# Interface substitutions in a minibinder against a PEP-CTERM protein

The target is a PEP-CTERM sorting domain-containing protein from Coelosphaeriaceae.

Target sequence: MTNLLANFIKYSTIGGATLMCLTLLSQPAQAILVTVNSTQYDVTAFNGNYNDNASKFATPANGGLMPWYGNQTLTEQFALAVYNLTPTNGGLADNNTLGVGPLFARASETFSSDRSSFLLVLTSSISINSVNSGYPVGQVVYYAPYSDSNASYAIATAVPWETDAVSVIGSTFLFAGGVWTKRKLAKPLNKD

Starting binder: DFEEATPEEAREALEELRSGEVLDAERDDDSVTITVRTPDGEIYDHQLERTDDDGSVIKKPRRR

Computed backbone of the complex, before any changes:
Amino acid sequence: MTNLLANFIKYSTIGGATLMCLTLLSQPAQAILVTVNSTQYDVTAFNGNYNDNASKFATPANGGLMPWYGNQTLTEQFALAVYNLTPTNGGLADNNTLGVGPLFARASETFSSDRSSFLLVLTSSISINSVNSGYPVGQVVYYAPYSDSNASYAIATAVPWETDAVSVIGSTFLFAGGVWTKRKLAKPLNKD
Amino acid sequence: DFEEATPEEAREALEELRSGEVLDAERDDDSVTITVRTPDGEIYDHQLERTDDDGSVIKKPRRR
């Protein structure tokens, strides 16, 4: 497998043995590096709903995994930064039936009256299919899924990033899976 | 009936939903309708229609 077998975590955990194939995966962790406001982030996406993942829907300072949370401009900056990677959205899981990339959640709001109570997740994304989304490809779009609706949601971790070589090795590590990374590619990381 | 929103109108609608004072909220089978008061004192009705694809289409808010 020349494609880094980005599921090296499953290789590592499963196997060393495998090598193989893993690998499948858990699939490769689809993480990509983007730079927003001079800070680098590893961005990934997960499929799930708000109700099962509520702790992720917050900034890191509040214990979550969404650095843009609470900031609509920053949310759009992240969505565009991810969209501008090649292939579109850096290969992160998208929302095919909506015709957009992963959803970047900036808020979760409960709306109540005497008759109703429901929670909407307020999100931005980018159109990747104009037929399905109804908007030109590349257009910032807005959706507010219900808290029990499954979708691909983006999350991110800030990284202290100094060189391109470290970036490449890090991406390989995230994609490759354990057994494959026991080979030579892991050695360079030891040369601090 | 609510009109479709442009992307800019949808962006503004989301901000109003986040920051406005909720006066009423109603959920039907196919949509939610939320009434908010802005900091300027204006009252807007918002509608979001549920799609079969688990999305919510944001409509142009109506001022009362």

Nothing here is measured in the laboratory; all structures and effects on binding are model predictions.

## Contacts along the binder's helix and sheet

The model suggests that P7D with V32K leaves affinity far below that of the starting design, which remains the parent until a mutant surpasses it. Binder P7, in the helix, rests against target Y135 and Q139, while V32, in the second strand, meets target F118 and Y146. The mutant cannot be placed reliably on the target. Burying a charge against either aromatic patch may be costly, but the two effects cannot be separated.

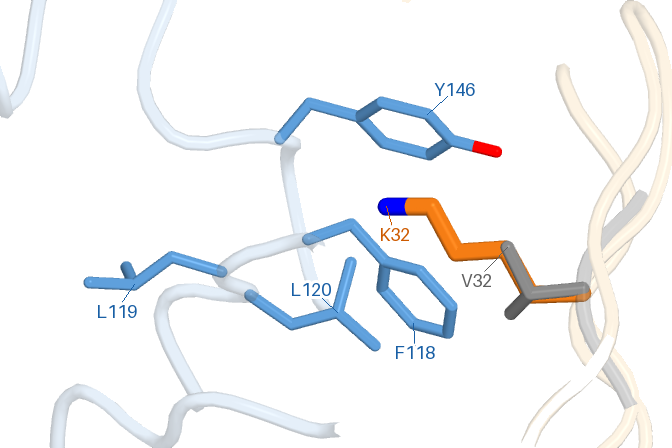
V32K, overlaid on the parent's pose near target F118, L120 and Y146, with the old side chain gray, the new one orange and target residues blue. In every panel, a dashed line is a polar contact in that particular model; only those that persist from model to model count as bonds in the text.

The predicted effect of R27K with R50K on binding is strongly negative. Both binder arginines, in the first and third strands, lie against target Y146. R27 also touches target F118 and forms a backbone hydrogen bond with S116, while R50 hydrogen-bonds to target S149. No dependable complex emerges although charge is conserved, so arginine's reach or flat guanidinium group may matter at one or both sites.

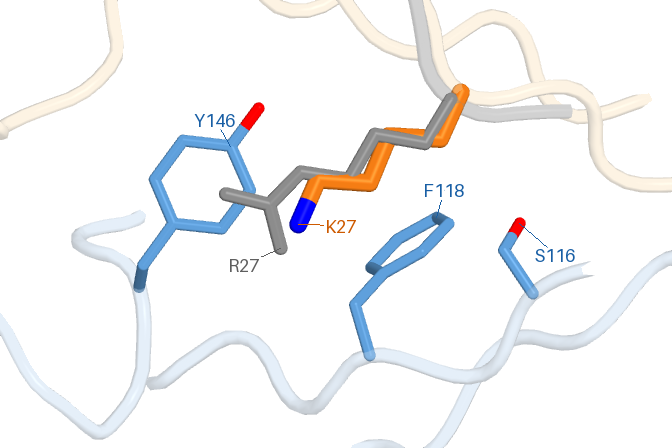
R27K beside target S116, F118 and Y146.

Taken on its own, S56L appears in the model to disfavor binding greatly. Binder S56, in the fourth strand, sits against target A144 and hydrogen-bonds to its backbone. Leucine lacks the hydroxyl and needs more room, either of which could explain why its binding mode is unresolved.

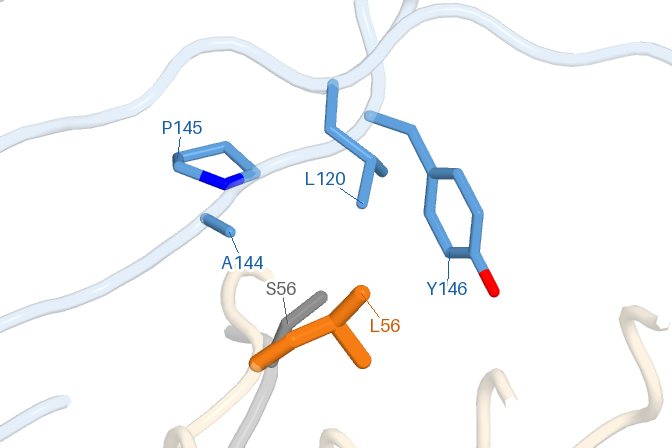
S56L with target L120, A144, P145 and Y146.

Engineered into the parent, E15L and L48S are predicted to loosen binding severely, leaving the docking uncertain. The first removes the helix carboxylate that pairs with target R106; the second replaces a third-strand leucine that covers target L120 with a small polar residue. Either loss could be responsible.

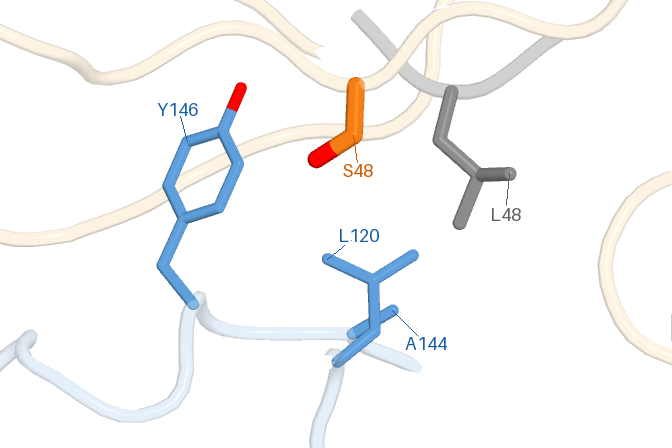
L48S near target L120, A144 and Y146.

## The outer strands and their neighbours

The combination of A5H and E26N is computed to be highly unfavorable for binding. Binder A5, in a loop, only grazes target Y135, whereas E26, in the first strand, forms a salt bridge with target R115. Neutral asparagine cannot keep that ion pair, although without a trustworthy mutant structure the larger histidine cannot be excluded as a cause.

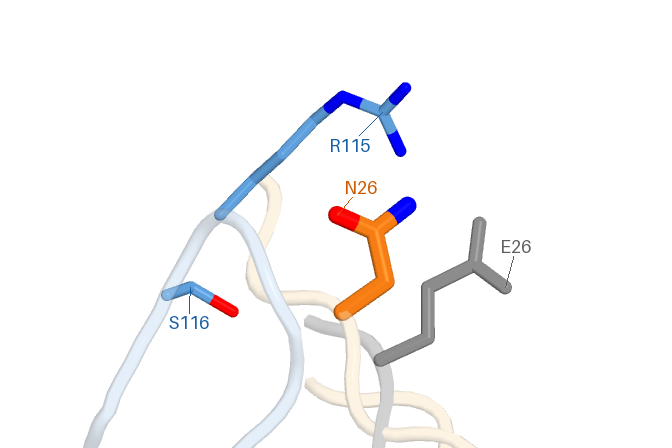
E26N next to target R115 and S116.

For D24H, the model's verdict is a large destabilization of binding, with no settled orientation on the target. Binder D24 is the first strand's other salt-bridge partner for target R115. Because this substitution stands alone, it argues more directly that the arginine needs negative charge opposite it.

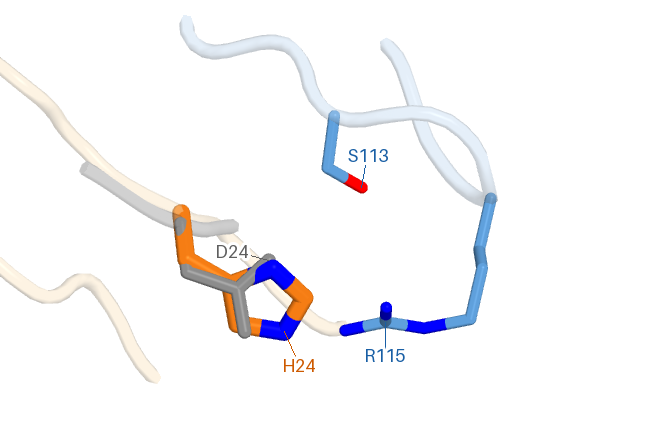
D24H, overlaid on the parent's pose, with target S113 and R115.

The model suggests that D54G leaves affinity about where it was. Binder D54, in the fourth strand, only brushes target P145, S149 and N150; glycine makes a backbone hydrogen bond to S149. Elsewhere, binder R27 gains a salt bridge with target D148, and binder D53 reaches target L98. The aspartate seems dispensable here, but the added contacts bring no evident benefit, and the parent is retained.

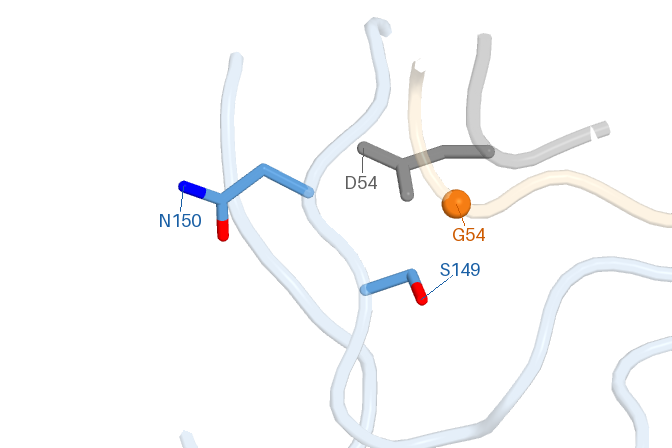
D54G alongside target S149 and N150.

The computed effect of A25Q with I58Y on binding is sharply negative. Binder A25, in the first strand, nestles among target F111, S112 and F118, with a backbone hydrogen bond to S113. Binder I58, in the fourth, leans on target Y142 and Y143. Both replacements are larger and more polar, so crowding at either site might account for the lack of a credible complex.

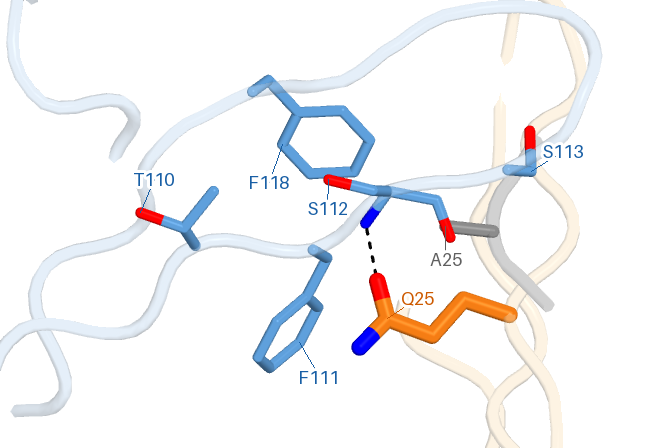
A25Q among target F111, S112, S113 and F118.

Taken together, R27L and I58W appear to disfavor predicted binding heavily, and the mutant's placement is doubtful. Leucine offers target F118 and Y146 a nonpolar surface but no cation to attract their rings, while tryptophan may be too large beside target Y142 and Y143. Neither binder position is ever varied alone, so both readings are tentative.

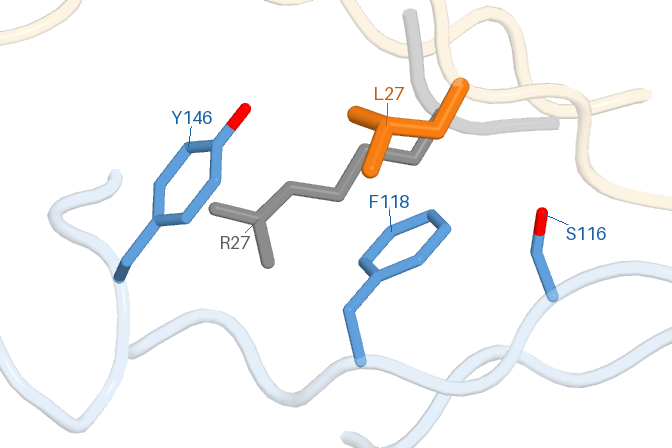
R27L, overlaid on the parent's pose, with target S116, F118 and Y146.

## The target surface from Y142 to Y146

Introduced into the parent, R11V and L14A loosen modelled binding drastically. Both helix residues contact target Y142; binder R11 also forms a salt bridge with target E76, and binder L14 meets target L122. The shorter side chains presumably give up the ion pair and much of this packing, though the mutant's geometry is too uncertain to show it.

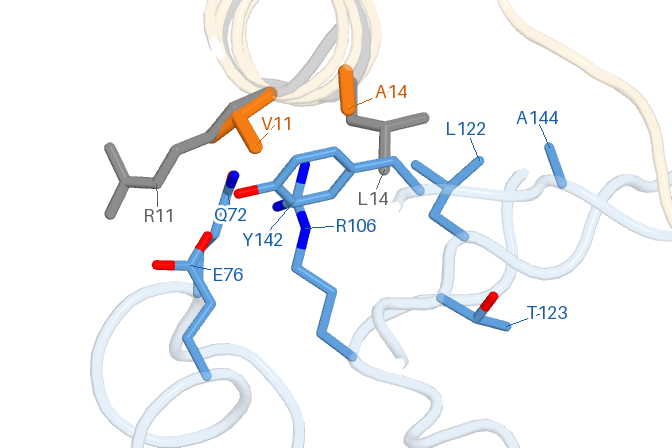
R11V and L14A, overlaid on the parent's pose, with target E76, L122 and Y142.

S56W is predicted to be very unfavorable for binding and yields no well-defined complex. Like leucine, tryptophan adds bulk and removes the hydroxyl beside target A144. Two isolated substitutions thus suggest that this site suits a small hydrogen-bonding residue, without distinguishing size from polarity.

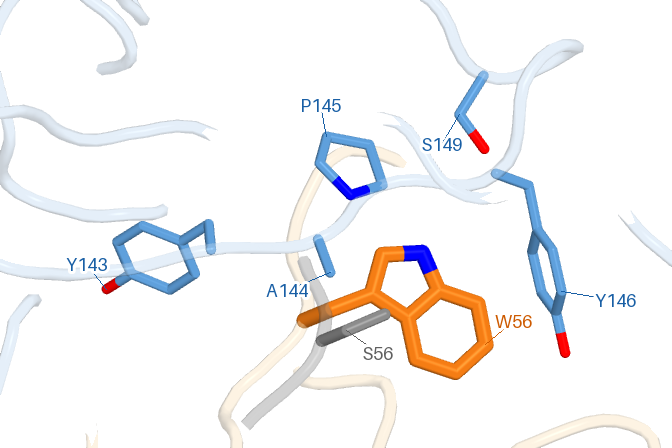
S56W near target Y143, A144, P145 and Y146.

For R11K, the computed verdict is roughly neutral for binding. Lysine keeps both the salt bridge to target E76 and the contact with Y142, so either long cation seems adequate at this helix position. Binder R27 again pairs with target D148, but the mutant does not replace the parent.

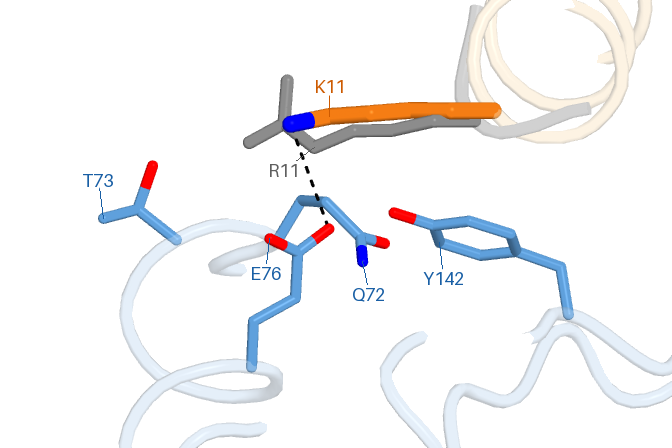
R11K with target Q72, T73, E76 and Y142.

The model suggests that V32A leaves affinity higher than before. Alanine still touches target F118 and Y146, and binder D28 and S31 gain backbone hydrogen bonds to Y146. Binder R27 exchanges its bond to target S116 for the salt bridge with D148. That bridge also occurs in neutral mutants, so the likelier explanation is that a smaller side chain lets the backbone settle against Y146. This mutant becomes the parent.

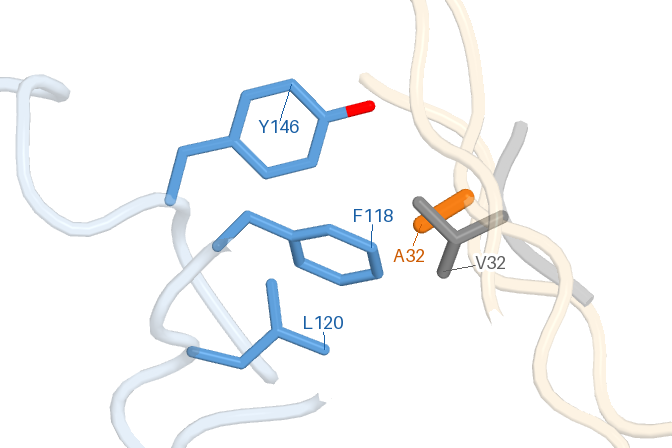
V32A beside target F118, L120 and Y146.

## The ends of the binder's helix

The predicted effect of P7A with R18E on binding is positive. Binder A7 preserves proline's contacts with target Y135 and Q139. Binder R18 lies close to the like-charged target R106, whereas E18 forms a salt bridge with it and touches target E109 and L122. Turning repulsion into attraction plausibly helps, although E18 now neighbours the acidic E109, and binder R11 and E15 lose their bridges to target E76 and R106. Neither substitution can be credited separately, and both pass into the parent.

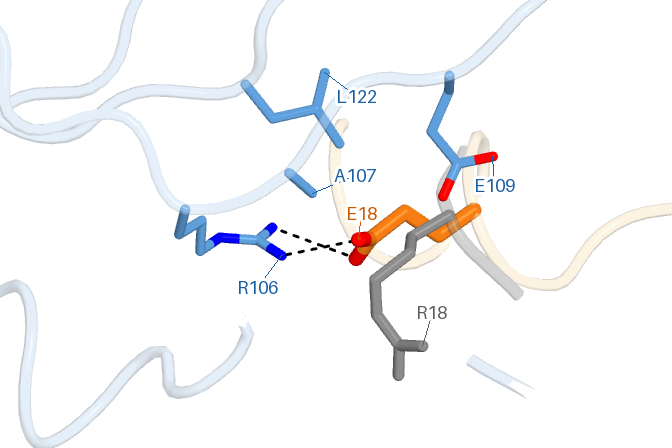
R18E with target R106, A107, E109 and L122.

Taken as a pair, A7D and D54G appear in the model to disfavor binding strongly, with no convincing bound arrangement, and the parent stands. Binder A7 contacts target Y135 and Q139, and D54 now rests against target S149. Since D54G is neutral in the starting design, suspicion falls on the charge at position 7, though glycine may behave differently in this parent.

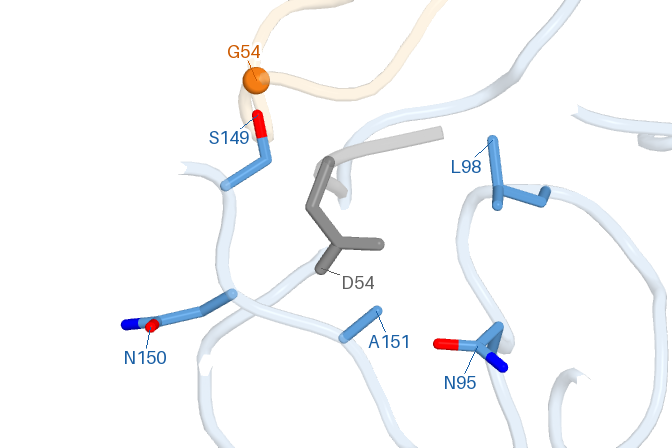
D54G near target N95, L98, S149 and N150.

## What the target asks of a binder

The best design carries P7A, R18E and V32A. Its interface is modelled with confidence, and it is predicted to bind far better than the starting design.

Final binder: DFEEATAEEAREALEELESGEVLDAERDDDSATITVRTPDGEIYDHQLERTDDDGSVIKKPRRR

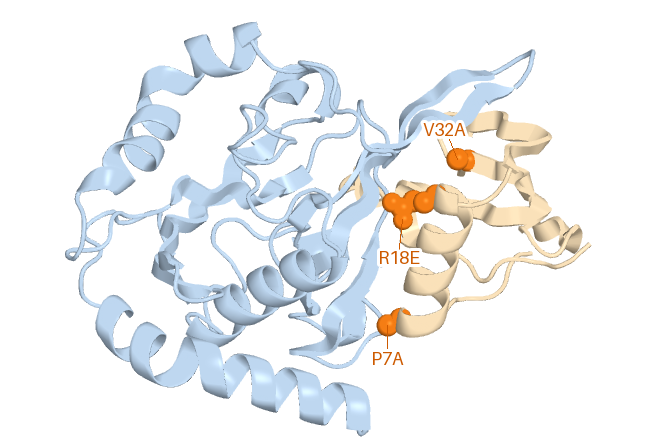
The final complex, with the target pale blue, the binder pale orange and the side chains changed by P7A, R18E and V32A as orange spheres.

The predictions favor close nonpolar coverage of the target's aromatic and leucine side chains. Binder L17, V22, A25 and I34 cover target F111; A10, R11 and I58 surround target Y142; and L14 and L48 meet target L122 and L120, respectively. Single substitutions support small residues near target A144 and Y146: serine at binder position 56 and alanine at 32.

They also favor matched charges, with binder acids at 24 and probably 26 facing target R115, and probably glutamate at 18 facing target R106. Arginine or lysine serves at binder position 11, whereas the arginines at 27 and 50 are best kept against target Y146.

The clearest changes to avoid in the binder are bulky hydrophobic residues at 56 and histidine at 24. Paired substitutions warn, less decisively, against aspartate at 7, lysine at 32, enlarging 25 or 58, and shortening the leucines at 14 and 48.